Student: The target is a nuclear transport factor 2 family protein from Deinococcus.

Its sequence is: MNRILRVVTLALTLVFPAAQAQAGAPTARPETTARSAAETFALTRGRALMLEFYAVRLDGLWDAFTPGVRGQWGDLPGFRAFRETGVRQYGRETQLVEERTFVRAGETFYVRSAVFEGAPQQVWALVIGFTGLRVTTFAIGLQEDRSGDQVAWSAARIAESFSMGGGSGLTHGPGLHEPLL

The starting binder is: MKRYTPEETAERFFARPAARQIKALVELLELELIAVEEKPDRFTAYFKLPSGRYRSYTIFKGWGGNQ

This is the structural model for those sequences.
């Protein structure tokens, strides 16, 4: 399976002029490669759900969540409070950095990385996974490029902290127990 | 210092509610997990991409199931 090539191909073609990014609207890009029907669905619905999330119209997104995803986010009032805090702190999307779709293990994903006006030096990633009409993955994180030296340095400092017995603020980072290992 | 295999380390990390969002990104992007740093308000996971480049994702501890 050649998933690496699909990931690389999508990442570099997402740079559109900032003038195409409007407040409260998604930044669309032309298709650079053909997408399957499942990926076309994930792109179309992912963008629609992202717009609802951006606008704090959360009922439809919450209703689409599986019980597992709801459990990760708590309840709707808590999920709303999380999004409202994000609106106040970061404002509107100003730049699309990356927009991708994938199919993996029967789940189809929409991934959007973007810059927001309140933190122009940060890139935030939104991940929406679909199984049928249900949202089976919903994740948000701060995305940062790293050098190999930065990663090695961080890993060494984490190991040194465990060696000195200080553990409550630092965790020995578990390697992922996942299919990729 | 206790030592765990990479597989055992991953199991321990992803047993935590706060780590589940990072797991979705790892599985989605075929990332090789290198290290996880936990701070009082956030996790940062460091990855090697299939391209050989490196990236990190930070999930802030917040409302909901990752508390």
């Amino acid at each position: 399976m050649n998933r690496i090539l699909r990931v690389v191909t999508l990442a570099l073609t997402l740079v559109f002029p900032a003038a195409q990014a409007q407040a409260g609207a998604p930044t669309a890009r032309p298709e650079t490669t053909a997408r399957s029907a499942a990926e076309t669905f994930a792109l179309t619905r992912g963008r629609a759900l992202m717009l609802e999330f951006y606008a704090v119209r959360l009922d439809g997104l919450w209703d689409a969540f599986t019980p597992g995803v709801r459990g990760q986010w708590g309840d709707l009032p808590g999920f709303r409070a999380f999004r409202e805090t994000g609106v106040r702190q970061y404002g509107r999307e100003t730049q699309l950095v990356e927009e991708r779709t994938f199919v993996r293990a029967g789940e189809t994903f929409y991934v959007r990385s973007a810059v927001f006006e309140g933190a122009p030096q940060q890139v935030w990633a939104l991940v929406i996974g679909f199984t049928g009409l249900r949202v089976t993955t919903f994740a948000i994180g701060l995305q940062e490029d790293r050098s190999g030296d930065q990663v090695a340095w961080s890993a060494a400092r984490i190991a040194e902290s465990f060696s000195m017995g200080g553990g409550s603020g630092l965790t020995h980072g578990p390697g992922l127990h996942e299919p990729l290992l | 210092m206790k030592r765990y295999t990479p597989e055992e380390t991953a199991e321990r990390f992803f047993a935590r509610p706060a780590a589940r969002q990072i797991k979705a990104l790892v599985e989605l992007l075929e990332l090789e997990l290198i290290a996880v740093e936990e701070k009082p308000d956030r996790f940062t996971a460091y990855f090697k991409l299939p391209s050989g480049r490196y990236r990190s994702y930070t999930i802030f501890k917040g409302w909901g199931g990752n508390q």

Tutor: All structures and binding effects here are computed predictions that experiments would have to confirm.

Student: The first candidate is A10I, in the binder's first helix, where alanine has no lasting contact with the target. What happens?

Tutor: Predicted affinity is essentially unchanged, so the starting design remains the running best. The binder shifts, but isoleucine finds no steady partner either, which may be why the added bulk matters little.

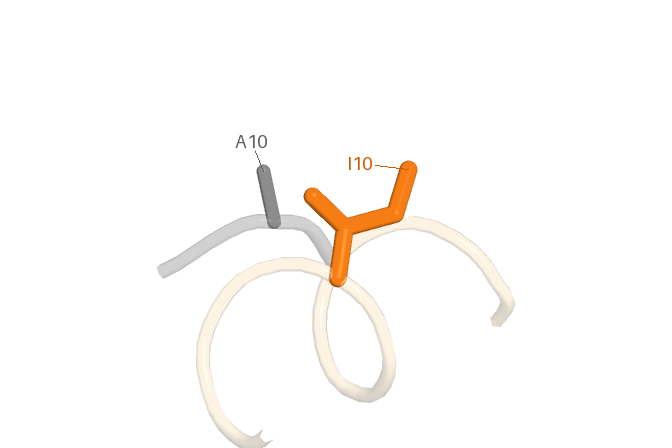
A10I, with the old binder laid onto the new pose, the old side chain gray and the new orange; target residues, blue in these close-ups, are too distant to appear. These views use one predicted model apiece and draw its polar contacts as dashes; a bond that most other predictions lack is treated as absent in the text.

Student: What about R55W/Y57T, in the third strand? Binder R55 forms a salt bridge with target E98, and both old residues rest against target Q143.

Tutor: The calculation strongly disfavors the pair, and it is dropped. The binder cannot be placed reliably. Losing the positive charge or the tyrosine ring could be responsible, but this candidate cannot separate the two.

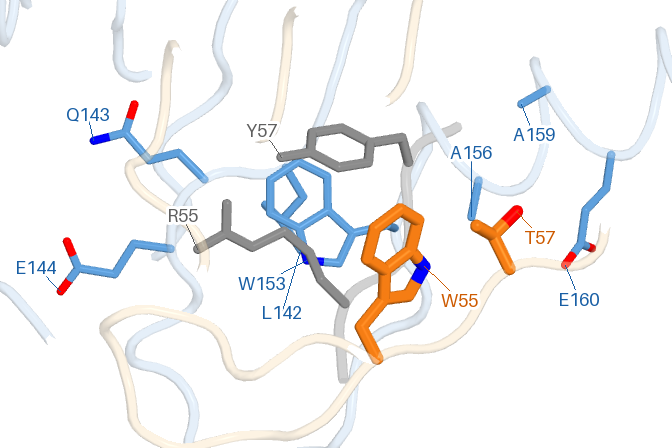
R55W/Y57T, with target residues including L142, Q143 and E144.

Student: And R55T alone, replacing that same partner of target E98 and Q143?

Tutor: It underperforms the starting design in silico and is set aside, again without a dependable pose. Neither tryptophan nor threonine is charged, so arginine's ability to reach an acidic target side chain probably matters here.

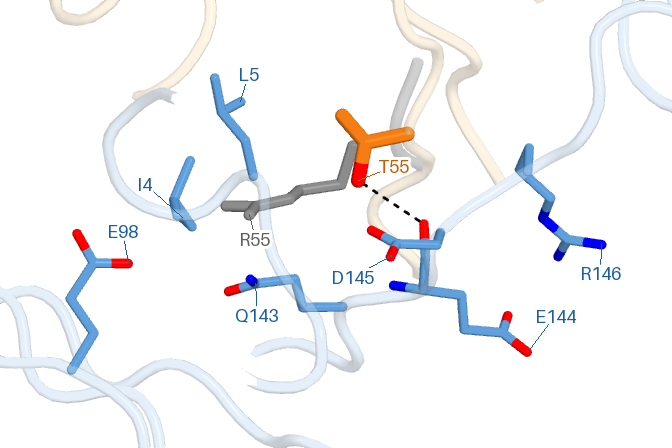
R55T, with target residues including E98, Q143 and D145.

Student: R3K/T5S changes the binder's opening loop, where neither residue consistently touches the target. How does it fare?

Tutor: Predicted affinity increases, and this becomes the running best. The pose moves, yet neither new residue makes a steady contact. The contacts do not explain the gain, and neither replacement can be credited alone.

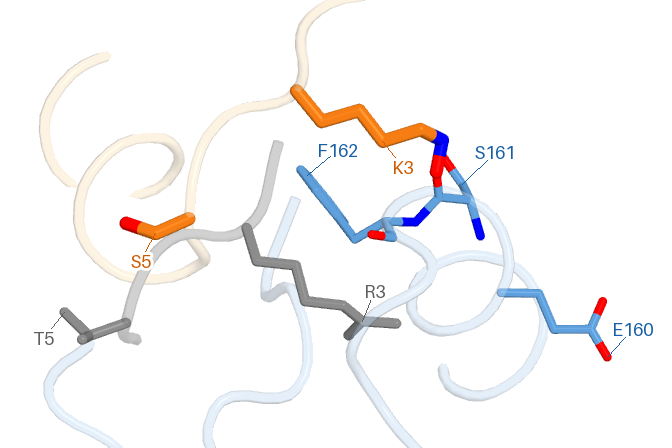
R3K/T5S, with the old binder laid onto the new pose, beside target E160, S161 and F162.

Student: In the first strand, binder A35 now just grazes target I158. What does A35I do?

Tutor: The modelled interface improves, so A35I joins the running best. Isoleucine lies against A155 and I158 of a target helix, and its larger hydrocarbon side chain likely covers this nonpolar patch better. The binder also repositions: its P6 meets target F162, while its R20 gains a salt bridge to target E107 and a hydrogen bond to target T137. These may contribute too.

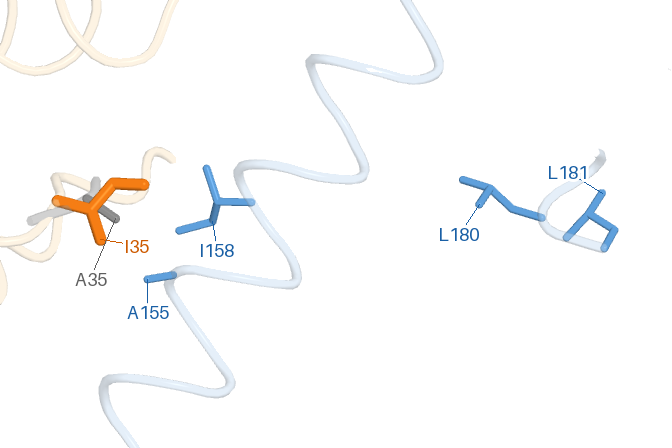
A35I, with target residues including A155 and I158.

Student: How about L29G? That leucine, in the binder's second helix, leans on target R100.

Tutor: It is predicted to destabilize the complex severely and is discarded. No trustworthy pose emerges. Glycine removes the side chain and tends to loosen helices, so both the contact and the binder's own fold may suffer.

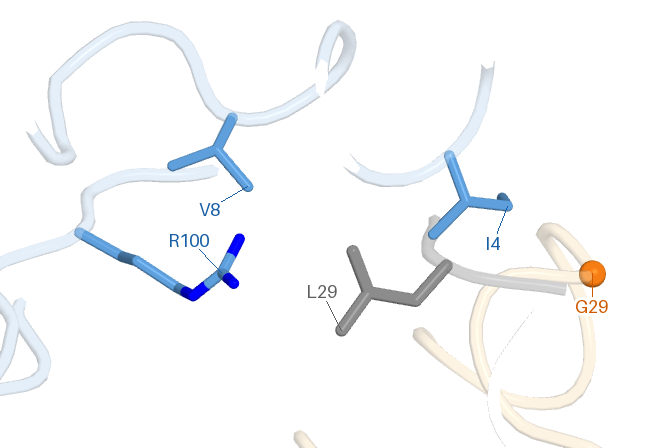
L29G, laid onto the earlier design's pose, with target I4, V8 and R100.

Student: Binder G64, in a loop near the chain's end, brushes target Q72 and W73. What comes of G64R?

Tutor: Predicted affinity decreases, so glycine stays. Arginine finds no lasting partner, and the pose changes. Binder K3 gains a hydrogen bond to the backbone of target S161, but binder Q21 leaves target F109, and binder R55 loses its salt bridge to target E98. Perhaps the loop needs glycine's flexibility.

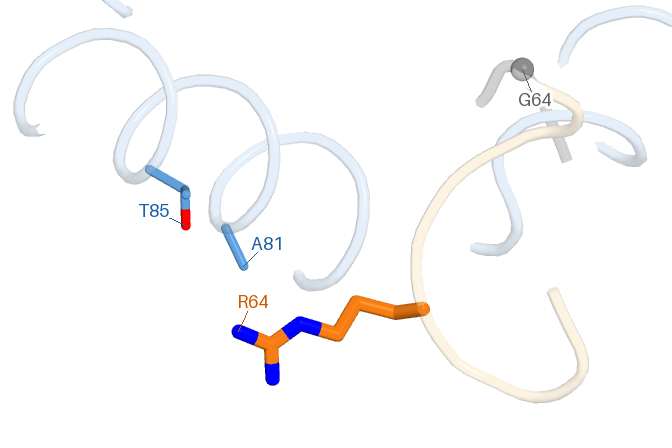
G64R, with the old binder laid onto the new pose, near target A81 and T85.

Student: What of L29G/I34V? Binder L29 touches target R100, and binder I34, in the first strand, touches target V151.

Tutor: This candidate underperforms by a wide margin in silico, and neither replacement is kept. Its placement is uncertain. L29G alone gives a similarly large setback, so we learn little about valine at position 34.

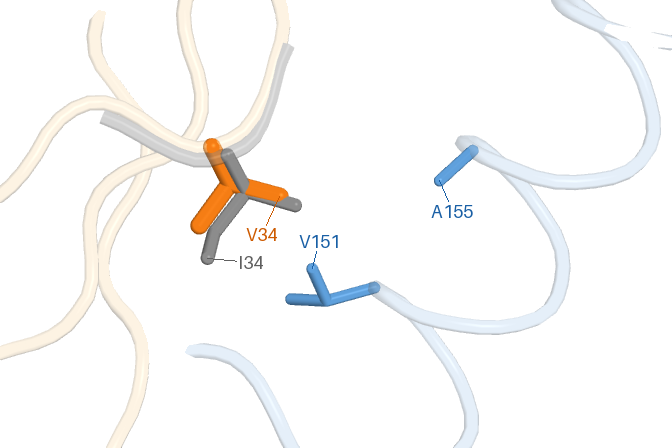
I34V, laid onto the earlier design's pose, with target V151 and A155.

Student: Binder T58, in the third strand, shares a backbone hydrogen bond with target L142. How does T58Y compare?

Tutor: The modelled interface deteriorates sharply, and threonine is retained. There is no reliable pose to inspect. Tyrosine has the same backbone groups, but its bulky ring may prevent the two strands from lining up.

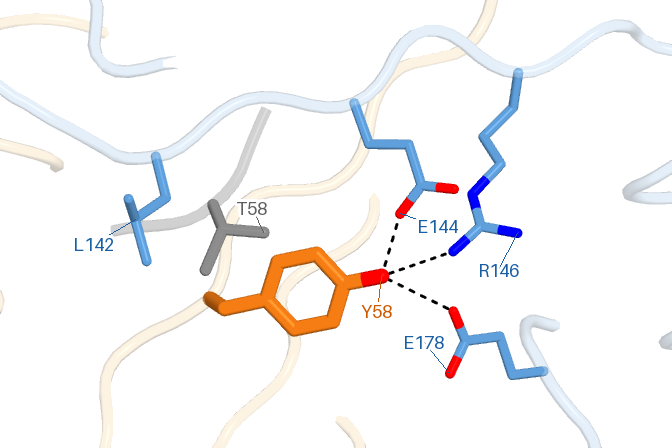
T58Y, with target residues including L142, E144 and R146.

Student: And A18F, in the second helix, where alanine only skims target A139?

Tutor: The calculation disfavors it, so the running best stands. Phenylalanine makes only glancing contact with target I140. As the binder shifts, its R20 loses the hydrogen bond to target T137 and its W63 parts from target I140. The rigid ring seems to disturb other contacts while adding little.

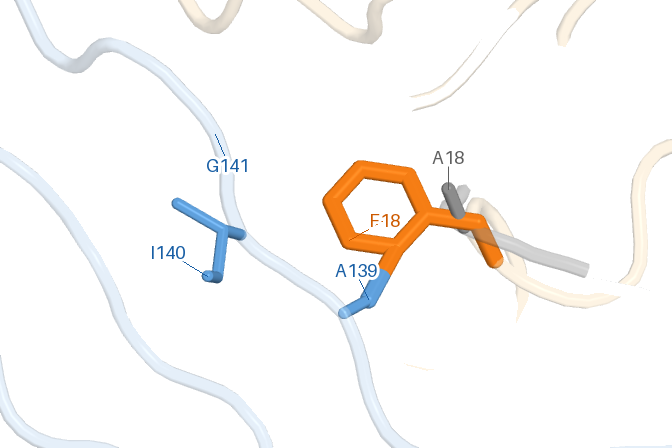
A18F, with target A139, I140 and G141.

Student: In the same helix, binder Q21 sits against target F109 and V127. What does Q21W bring?

Tutor: It is predicted to stabilize the complex and is carried forward with R3K/T5S and A35I. Tryptophan keeps both contacts and also reaches target A125. These strand residues form a hydrophobic surface, which plausibly suits a broad aromatic ring better than glutamine's polar amide.

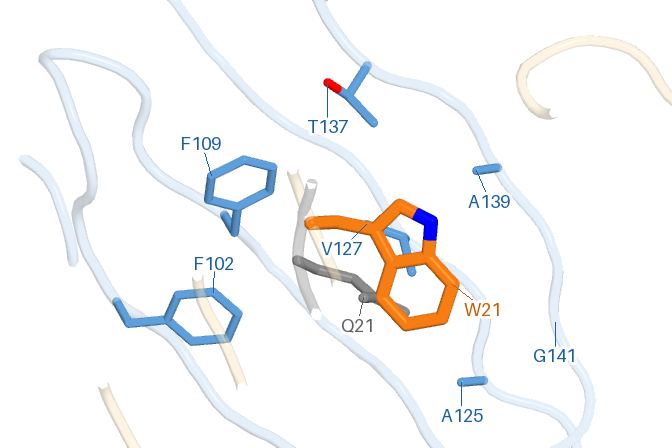
Q21W, with target residues including F109, A125 and V127.

Student: Binder A45, in the second strand, has no regular target partner. What is the result of A45G?

Tutor: It performs about as well as the running best in silico and is not adopted. Glycine has no partner either. Binder W21, I35 and F60 pick up target V111, A159 and L142, respectively, so added contacts need not mean a better outcome.

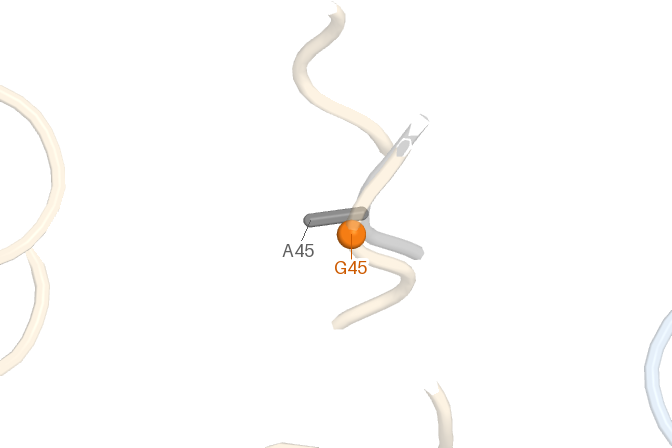
A45G, with no target residue near enough to draw.

Student: What about A18M/N66L? Binder A18 now lacks a steady contact, while binder N66, in the end loop, hydrogen bonds to the backbone of target I140.

Tutor: Predicted affinity stays about level, and the running best is unchanged. Methionine meets target Q72 and A139. Leucine also lies against Q72, and their backbones share a hydrogen bond. These gains may merely offset the bond that asparagine made.

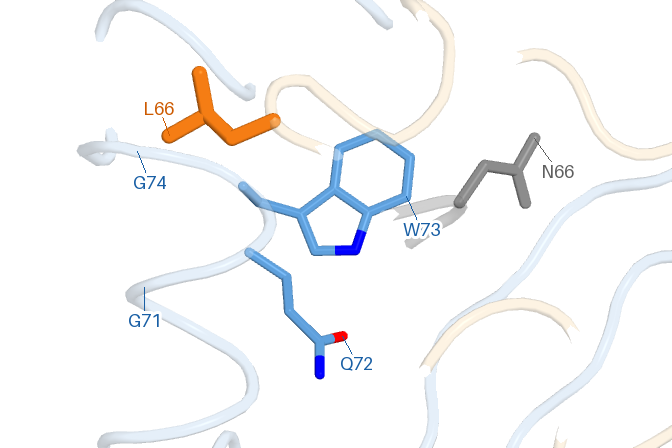
N66L, with the old binder laid onto the new pose, beside target G71, Q72, W73 and G74.

Student: And A18M by itself, starting from that same unengaged alanine?

Tutor: The calculation has no clear preference, so alanine stays. Methionine touches target W73 and A139, and binder N66 gains a hydrogen bond to the backbone of target G71. A flexible side chain may fit here more easily than phenylalanine, without offering an advantage over alanine.

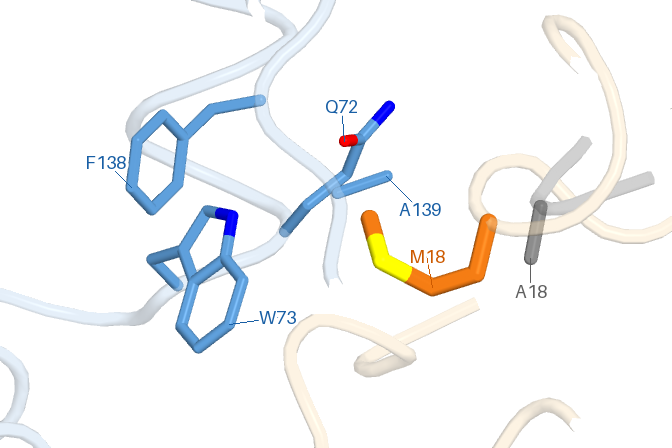
A18M, with target Q72, W73, F138 and A139.

Student: Binder W63, a loop residue, nestles against target F82, W124 and I140. How does W63I do?

Tutor: The modelled interface is about as good as before, and tryptophan remains. In a shifted pose, isoleucine contacts target W73 and F82, while binder F60 reaches target L142. This region appears to accept hydrophobic side chains of different shapes.

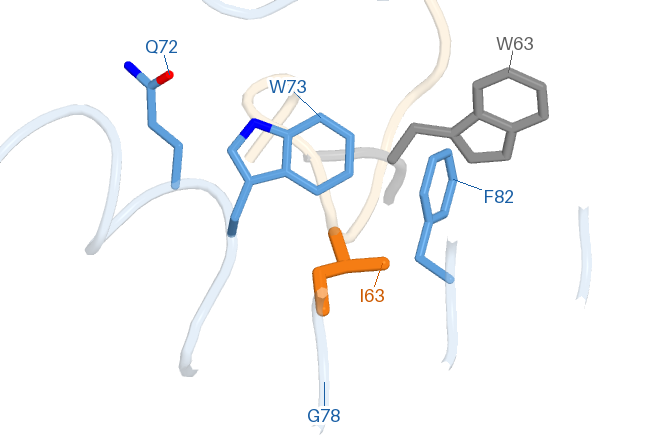
W63I, with the old binder laid onto the new pose, near target Q72, W73, G78 and F82.

Student: What does N66L do alone, replacing the asparagine bonded to the backbone of target I140?

Tutor: The complex's predicted stability hardly changes, so it is left out. The binder moves, leucine settles against target Q72, and binder W21 and F60 add target V111 and L142, respectively. Again, the original hydrogen bond looks exchangeable for other contacts.

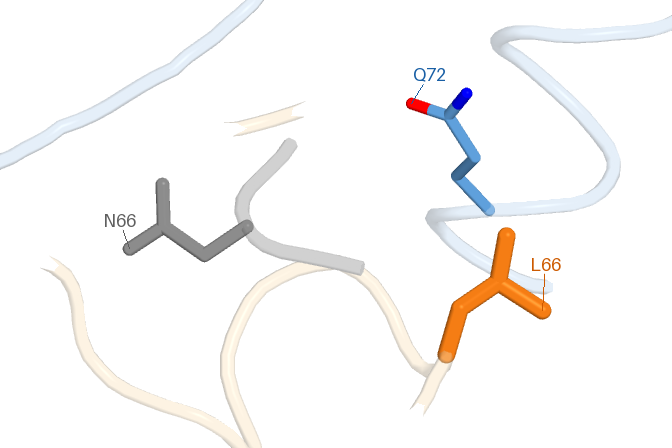
N66L, with the old binder laid onto the new pose, beside target Q72.

Student: Binder R16 lies in the loop before the second helix, with no persistent target contact. What happens with R16N?

Tutor: It outperforms the running best in silico and takes its place. Asparagine has no steady contact itself. Binder T9, W21 and I35 gain target F162, V111 and A159, respectively, while binder Y46 loses target V151. The effect is presumably indirect, perhaps through loop shape, though similar added contacts bring no benefit with A45G.

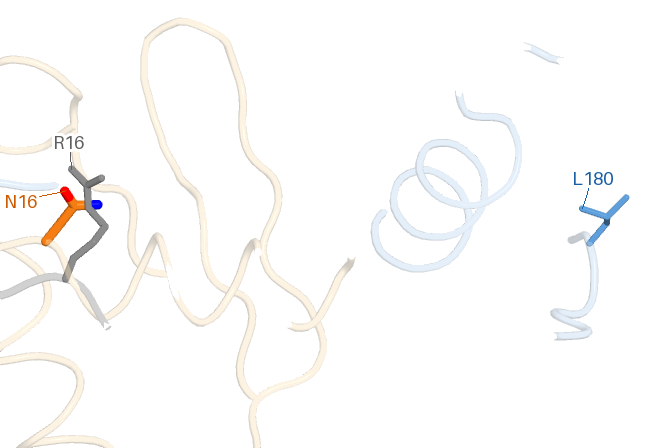
R16N, with target L180.

Student: And R20N? In the second helix, that arginine makes a salt bridge to target E107 and a hydrogen bond to target T137.

Tutor: The modelled interface deteriorates, so arginine is kept. Asparagine holds neither partner, probably because it is shorter and uncharged. Farther away, binder T9 loses target F162, and binder I35 loses target A159 and F162.

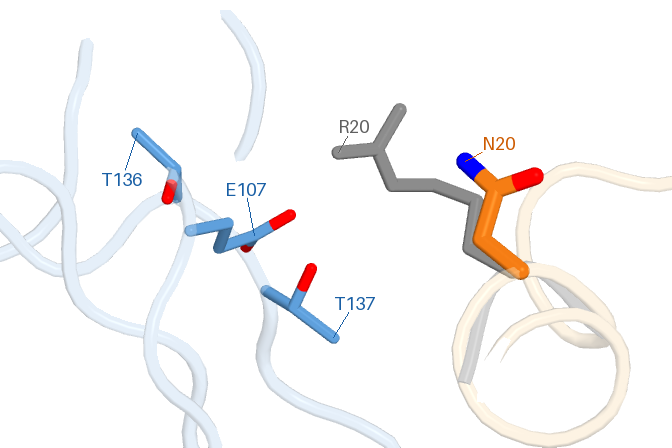
R20N, with target E107, T136 and T137.

Student: Which design is best overall?

Tutor: The one carrying R3K/T5S/R16N/Q21W/A35I. The calculation strongly favors it over the start, and its interface is predicted with confidence.

Its sequence is: MKKYSPEETAERFFANPAARWIKALVELLELELIIVEEKPDRFTAYFKLPSGRYRSYTIFKGWGGNQ

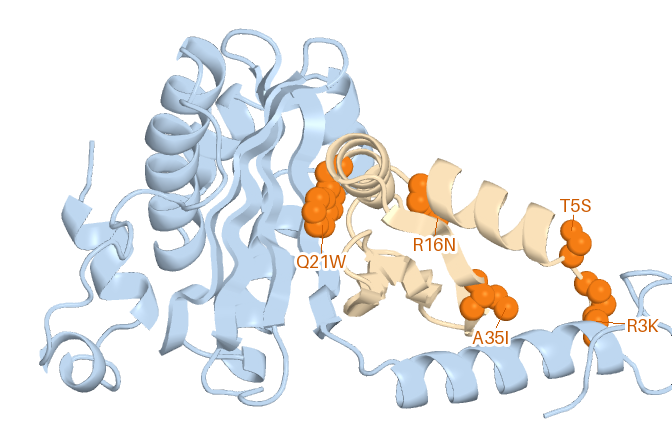
The whole final complex, with the target pale blue, the binder pale orange and side chains that differ from the start as orange spheres.

Student: So what does this target want from a binder?

Tutor: The predictions favor a paired strand flanked by hydrophobic contacts. Binder Y54, S56 and T58 form backbone hydrogen bonds with target R146, E144 and L142, respectively. A large aromatic side chain at binder position 21 suits target F109, V111, A125 and V127, and a branched hydrophobic one at 35 suits target A155, I158, A159 and F162. Binder L25 and L28 cover target F102, though neither is varied here, and binder position 63 accepts tryptophan or isoleucine against target F82.

They also favor long, positive side chains at binder positions 20 and 55. The first pairs with target E107, and the second with target E98 initially and D145 in the final model.

The replacements they disfavor are those that remove either arginine, put glycine at binder position 29, or introduce tyrosine at 58, phenylalanine at 18 or arginine at 64. Extra bulk is favored where it extends an existing contact with a nonpolar target surface, as at binder positions 21 and 35.